# Fitting a nanobody to a mercury-binding protein

A small protein offers a binder little surface to hold. Nonpolar side chains gain from being buried together, but every polar group buried alongside them gives up water and needs a new partner. That was the problem posed by our target, the periplasmic mercury ion-binding protein from Psychromonas.

The target sequence: MKKIFIILSLLMMANISLAAEQTVSLNVPTMTCPVCPFTVEKALKGVDGVISADVSFVGKMAKVTFDDQKITAAALTAATKNAGYPSTLKN

The starting binder, a nanobody of 126 residues: QVQLVESGGGLVQPGGSLRLSCAASGSSENIISMGWYRQAPGKQRELVAHITSKGGAEYADSVKGRFTISRDNAKNTVYLQMNSLKPEDTAVYYCNEHRLIGDDYGGVDLYYESSWGQGTQVTVSS

Predicted starting complex, target first:
Amino acid sequence: MKKIFIILSLLMMANISLAAEQTVSLNVPTMTCPVCPFTVEKALKGVDGVISADVSFVGKMAKVTFDDQKITAAALTAATKNAGYPSTLKN
Amino acid sequence: QVQLVESGGGLVQPGGSLRLSCAASGSSENIISMGWYRQAPGKQRELVAHITSKGGAEYADSVKGRFTISRDNAKNTVYLQMNSLKPEDTAVYYCNEHRLIGDDYGGVDLYYESSWGQGTQVTVSS
Repeated sequence: MKKIFIILSLLMMANISLAAEQTVSLNVPTMTCPVCPFTVEKALKGVDGVISADVSFVGKMAKVTFDDQKITAAALTAATKNAGYPSTLKN
Repeated sequence: QVQLVESGGGLVQPGGSLRLSCAASGSSENIISMGWYRQAPGKQRELVAHITSKGGAEYADSVKGRFTISRDNAKNTVYLQMNSLKPEDTAVYYCNEHRLIGDDYGGVDLYYESSWGQGTQVTVSS
């Protein structure tokens, strides 16, 4: 009885977290200039918990990898909005 | 101050190829973006291709798979290889660059200057 309970507890702990990183895409339709992506990138990378940000001018999009233990996607859209580039989460 | 000198334009038959060059004179230390725009008669200037100091290249949908932008950092030169040319590609092609000149000290604002070349004519006609 106790040995089975300990084994079940160990299995649950092994399945708690495999990765803390998430990658999301943001639509950023107001990036209408070829240097706009640098401002958006700076705003995203300024958020504590962002690991990387890849911003596309032609695609009007930012692909962001972040520590989901520190922040949520809402922090990302807030950062771009505060920089003057409102964004929405894609899919 | 940066000056841009374009070359490589000309008259070519449909299906042909041209390679445009744009040499930037002066210091390129702060050049963060270079690109090609085109303007056909009676139309607005449109982006064709752009490349950043990080080496990422992006293209207008109308030229994807036919045009390739590249940069030679040692020569401060950007190239546009244009293949499978069509009559609709007829335009004056302009080189453009952006340089970082400052920021707002701890904010997110970045200040840029840009320069344009004088343009080179590309004509695709039989």

All the structures and binding outcomes here were computed rather than measured. Each variant was built on the running best and compared with it. Numbering runs sequentially along each chain, not by an antibody scheme, and every swap belongs to the binder.

## The three binding loops

We began with Ile32Phe+His50Arg, in the loops CDR1 and CDR2. The starting design could not be placed reliably on the target, so its residues had no contacts we could trust. With Ile32Phe+His50Arg in place, predicted binding fell. The placement stayed uncertain, and we could not tell whether the added bulk or the added charge was responsible.

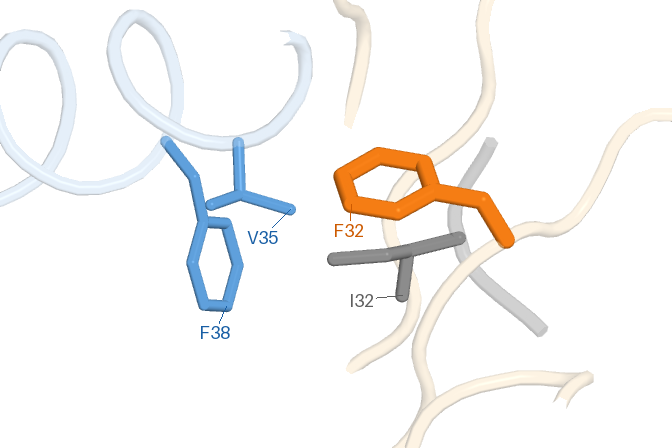
Ile32Phe is shown with target Val35 and Phe38, with the old side chain gray, the new one orange and target residues blue. Each close-up shows one of several predicted models, with close polar atoms joined by dashes; the text follows the consensus of the predictions, so the two can differ.

Leu110Trp+Tyr112Pro changed two CDR3 residues whose partners were likewise unknown. The binding outlook was likely negative. No dependable pose emerged. A large indole and a backbone-restricting proline might have altered the loop, but that was only an inference.

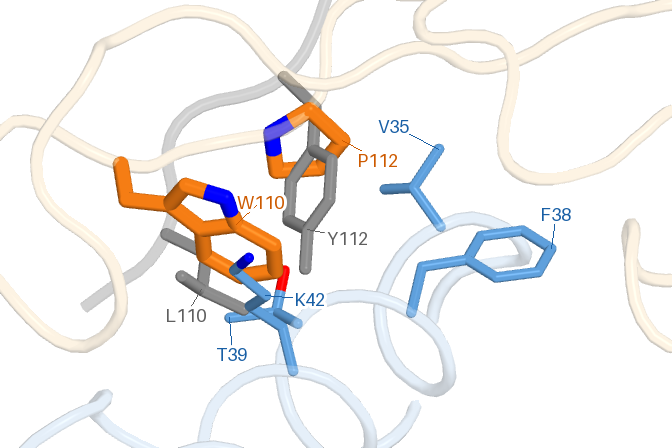
Leu110Trp+Tyr112Pro is shown with target Val35, Phe38, Thr39 and Lys42, the old binder laid onto the new pose.

Tyr112Glu exchanged that same tyrosine for a carboxylate. Compared with the running best, it produced looser modelled binding. Perhaps the position tolerated charge poorly, though there were no reliable contacts to confirm it.

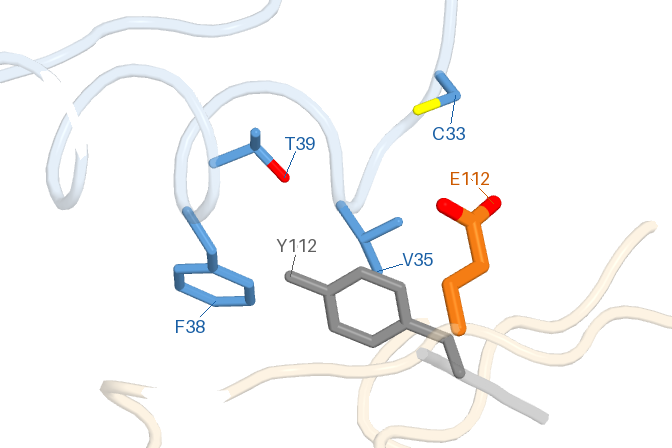
Tyr112Glu is shown with target Cys33, Val35, Phe38 and Thr39.

Back in CDR1, Ser33Lys replaced a small polar side chain with a long, positive one. This variant was expected to bind more weakly than the running best. Its position on the target remained unresolved, and so did the reason.

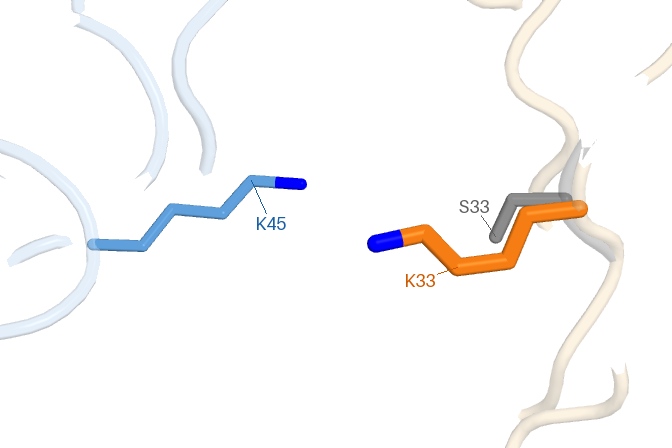
Ser33Lys is shown with target Lys45, the old binder laid onto the new pose.

In CDR2, Glu58Asp kept the charge and removed one methylene. The swap compromised predicted affinity. Reach may have mattered, although the pose was again too doubtful to tell. The starting design remained the running best.

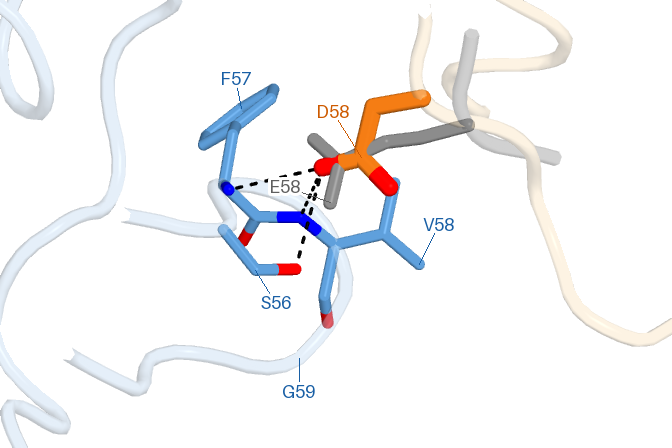
Glu58Asp is shown with target Ser56, Phe57, Val58 and Gly59.

## Around target Pro34, Val35 and Val58

Ile32Leu+Tyr59Glu moved a methyl branch in CDR1 and put an acid in CDR2, at positions still without assigned partners. With both in place, predicted binding rose, and this became the running best. Now we had a credible pose: binder Leu32 rested against target Val35 and Phe38, while binder Glu59 grazed target Val58. Leucine plausibly suited those nonpolar neighbours, but neither swap could be credited alone.

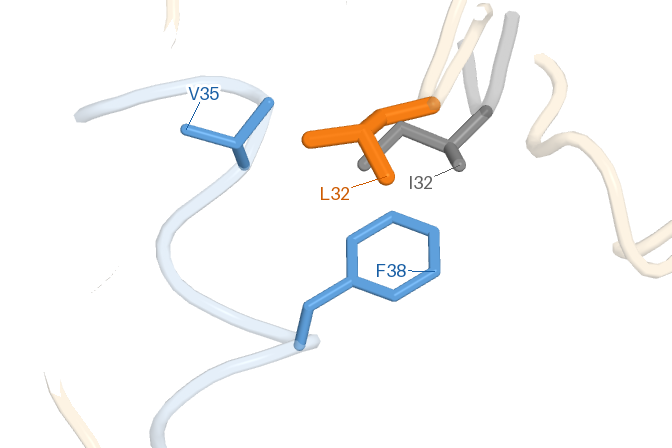
Ile32Leu is shown with target Val35 and Phe38.

Next came His98Phe+Asp103Trp in CDR3. The histidine had lain against target Pro34 and Val35, and the aspartate had no consistent partner. The outlook for binding was likely negative. The pose became unreliable, leaving no contacts to explain the loss, and the pair was dropped.

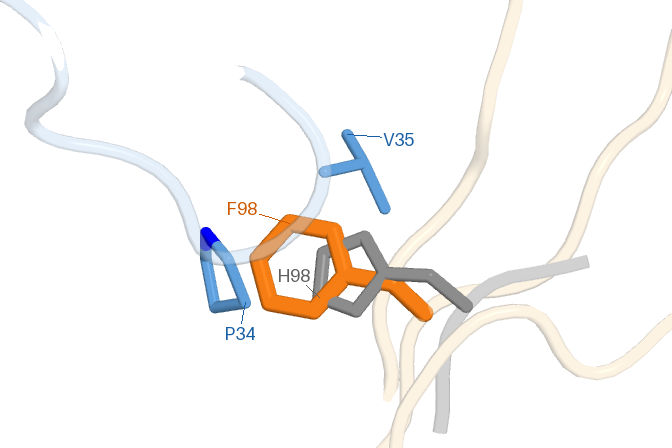
His98Phe is shown with target Pro34 and Val35.

Ser33Leu+Asp103Tyr+Tyr112Ile spanned two loops. The serine had brushed target Pro34 and Val35, the aspartate had been unengaged, and the tyrosine had leaned on target Val35. Against the running best, the trio produced tighter computed binding and was carried forward.

Binder Leu33 now packed against target Pro34, Tyr103 just reached target Lys42, and Ile112 kept the contact with target Val35. Elsewhere, binder Leu32 left target Val35, binder Val108 left target Thr39, and a salt bridge from binder Lys54 to target Glu41 disappeared. Better nonpolar cover for the proline ring may have helped outweigh those losses.

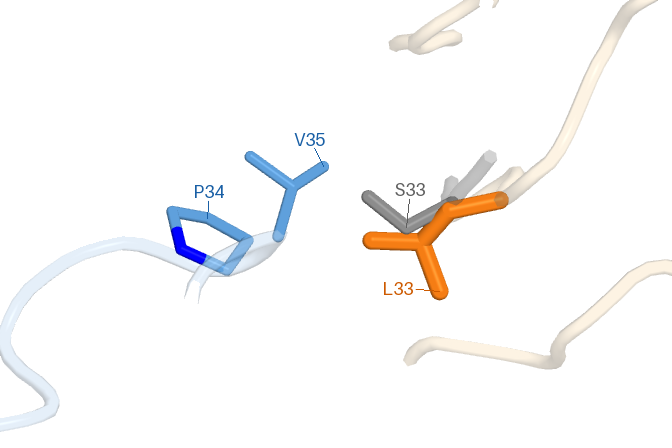
Ser33Leu is shown with target Pro34 and Val35.

Glu58Gly+Gly107Leu removed one side chain and added another. Binder Glu58 had hydrogen-bonded to target Ser56 and to the backbone of Phe57 and Val58, while packing against Ser56 and Val58. The backbone of binder Gly107 had hydrogen-bonded to target Lys42. This variant was expected to bind far more weakly than the running best, and it had no trustworthy pose. Glycine could not have supplied the carboxylate's bonds, and leucine may have strained CDR3, so either swap could have done the damage.

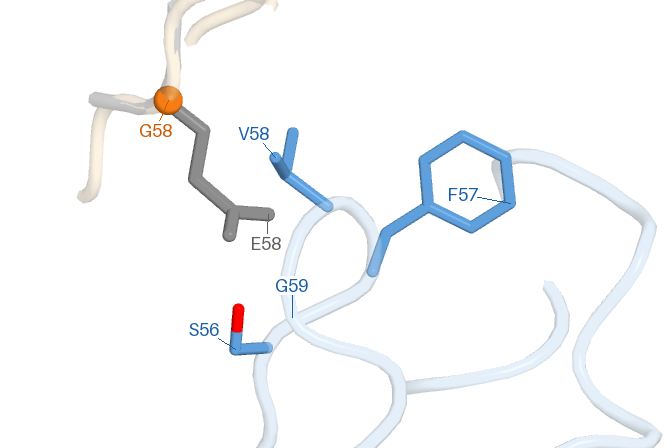
Glu58Gly is shown with target Ser56, Phe57, Val58 and Gly59, the variant laid onto the earlier design's pose.

Leu32Ile+His98Phe restored the original isoleucine and revisited phenylalanine. The leucine had touched target Phe38, and the histidine target Pro34 and Val35. The pair boosted predicted affinity and was kept. Both new residues held the same partners, and a less polar ring plausibly suited proline and valine. Yet His98Phe had also appeared in a losing variant, so its companion swap or the surrounding sequence apparently mattered.

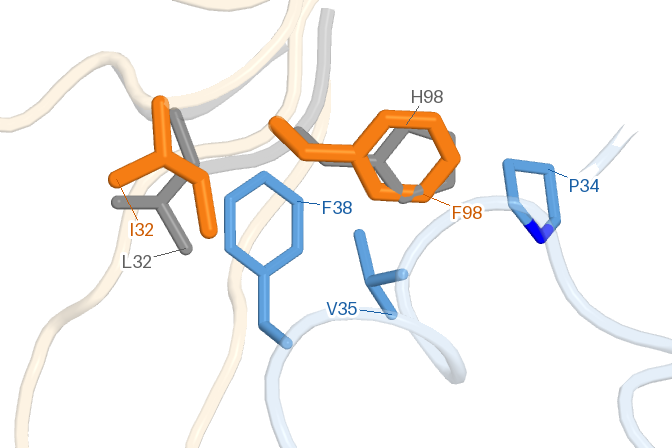
Leu32Ile+His98Phe is shown with target Pro34, Val35 and Phe38.

Phe98Ala+Tyr103Gln+Gly107Pro then altered the ring on target Pro34 and Val35, the tyrosine now settled against target Lys42, and the glycine skimming that lysine. With these in place, modelled binding fell sharply. The binder could no longer be positioned with confidence. Lost aromatic surface and a stiffened loop were both reasonable explanations, and this variant could not separate them.

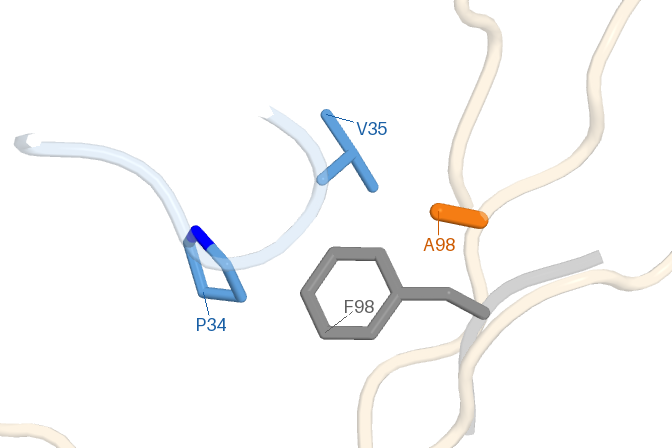
Phe98Ala is shown with target Pro34 and Val35.

## CDR3 and the target's helices

Asp109His changed a residue with no lasting hold on the target. Its binding outlook was likely positive, and it joined the running best. The histidine packed against target Thr39 and Ala83 and hydrogen-bonded to the backbone of Ala83. Here a single swap earned the credit, probably because imidazole offered both a flat packing face and hydrogen-bonding nitrogens.

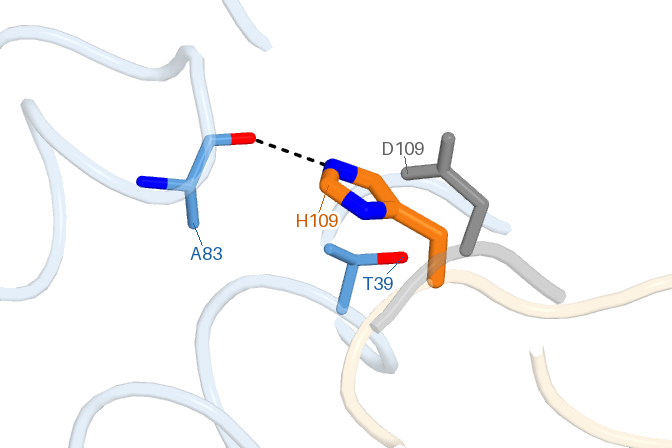
Asp109His is shown with target Thr39 and Ala83.

Tyr103Gly+Val108Arg replaced the residues lying against target Lys42 and Ala43, respectively. Compared with the running best, it produced looser predicted binding. The glycine made no regular contact, the arginine only grazed target Thr39 and Asn82, and binder His109 lost its hydrogen bond to target Ala83. The loop seemed to have surrendered useful packing for little in return.

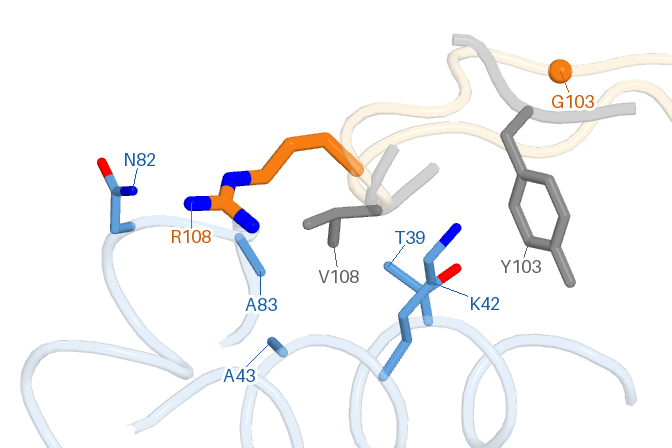
Tyr103Gly+Val108Arg is shown with target Thr39, Lys42, Ala43, Asn82 and Ala83.

In Phe98Tyr+Leu110Ser, the old phenylalanine had covered target Pro34 and Val35, and the old leucine target Phe38. This variant was expected to show much weaker binding than the running best. Tyrosine retained the ring's partners, but serine lost touch with the target, and the hydrogen bond from binder His109 went too. The missing leucine was the likelier cause, although a cost from the tyrosine hydroxyl could not be excluded.

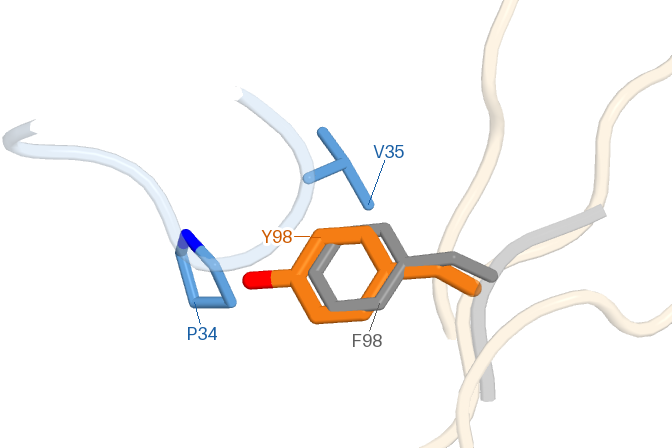
Phe98Tyr is shown with target Pro34 and Val35.

Ser114Asp added a charge where serine had no stable target partner. The swap left predicted affinity about the same and was not kept. Aspartate found no partner either. Binder His50 lost its packing with target Pro34, and binder His109 its bond to target Ala83, which suggested that neither contact was decisive.

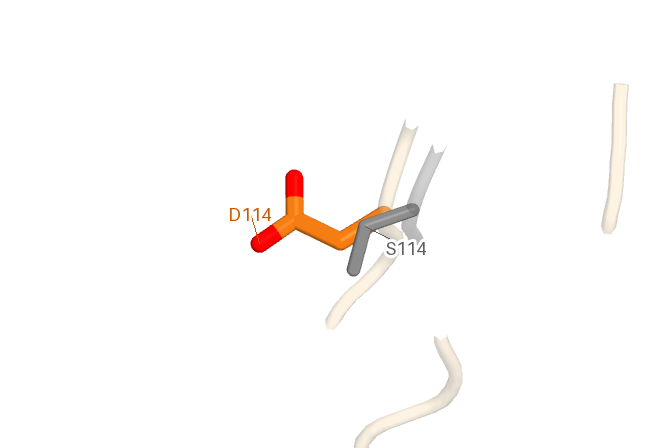
Ser114Asp is shown with no target residue close enough to be drawn.

Ile112Tyr+Ser114Asp combined that swap with a return to tyrosine, where isoleucine was by now only brushing target Val35. With the pair in place, computed binding stayed roughly level, and the running best was unchanged. Tyrosine sat more fully against target Val35, while binder His50 again left target Pro34. Apparently either a ring or a branched hydrocarbon could serve at position 112.

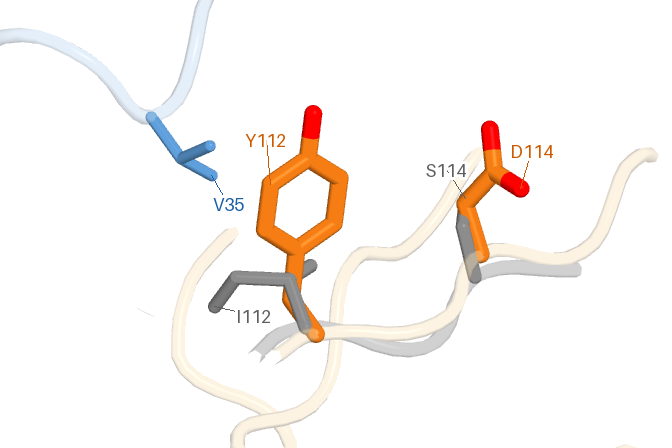
Ile112Tyr+Ser114Asp is shown with target Val35.

Gly106Ser added a small side chain at a CDR3 position with no persistent target contact. The swap boosted predicted affinity and was carried forward. Serine had no steady partner either, so contacts did not explain the gain. It may have narrowed the range of shapes open to the loop.

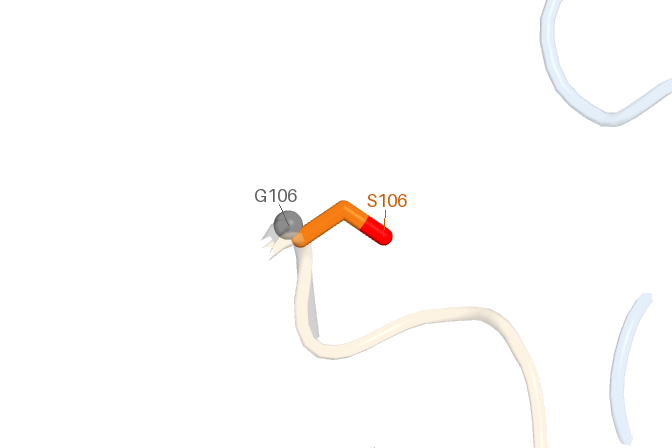
Gly106Ser is shown with no target residue near enough to be drawn.

## The whole interface

That variant was the overall best, carrying Ser33Leu+Tyr59Glu+His98Phe+Asp103Tyr+Gly106Ser+Asp109His+Tyr112Ile. Its predicted binding was far better than that of the starting design, and its interface was modelled with confidence.

Its sequence: QVQLVESGGGLVQPGGSLRLSCAASGSSENIILMGWYRQAPGKQRELVAHITSKGGAEEADSVKGRFTISRDNAKNTVYLQMNSLKPEDTAVYYCNEFRLIGYDYSGVHLYIESSWGQGTQVTVSS

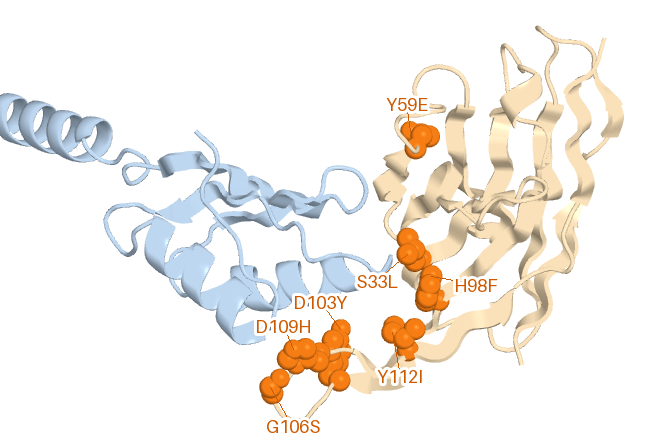
The final complex is shown with the target pale blue, the binder pale orange and side chains that differ from the start as orange spheres.

So what did this target want? The predictions favored a nonpolar centre: binder Leu33 and Phe98 on target Pro34, binder Phe98 and isoleucine or tyrosine at 112 on target Val35, and binder Ile32 and Leu110 on target Phe38. Unchanged binder residues added packing, with Thr52 on target Phe38, His50 on target Pro34 and Phe57, and framework Leu47 on target Phe57.

Around that centre, they favored glutamate at binder position 58, bonding to target Ser56 and the adjoining backbone. Along the helices, they favored binder Tyr103 against target Lys42, compact Val108 against target Ala43, and His109 against target Thr39 and Ala83, with serine at 106 in the same loop.

They disfavored variants that shortened binder Glu58, stripped the packing side chains at 98, 103 or 110, put proline into CDR3, or brought charge to positions 33, 50, 108 or 112. Many of those swaps came in combinations, so the warnings were firmer for whole variants than for any one residue.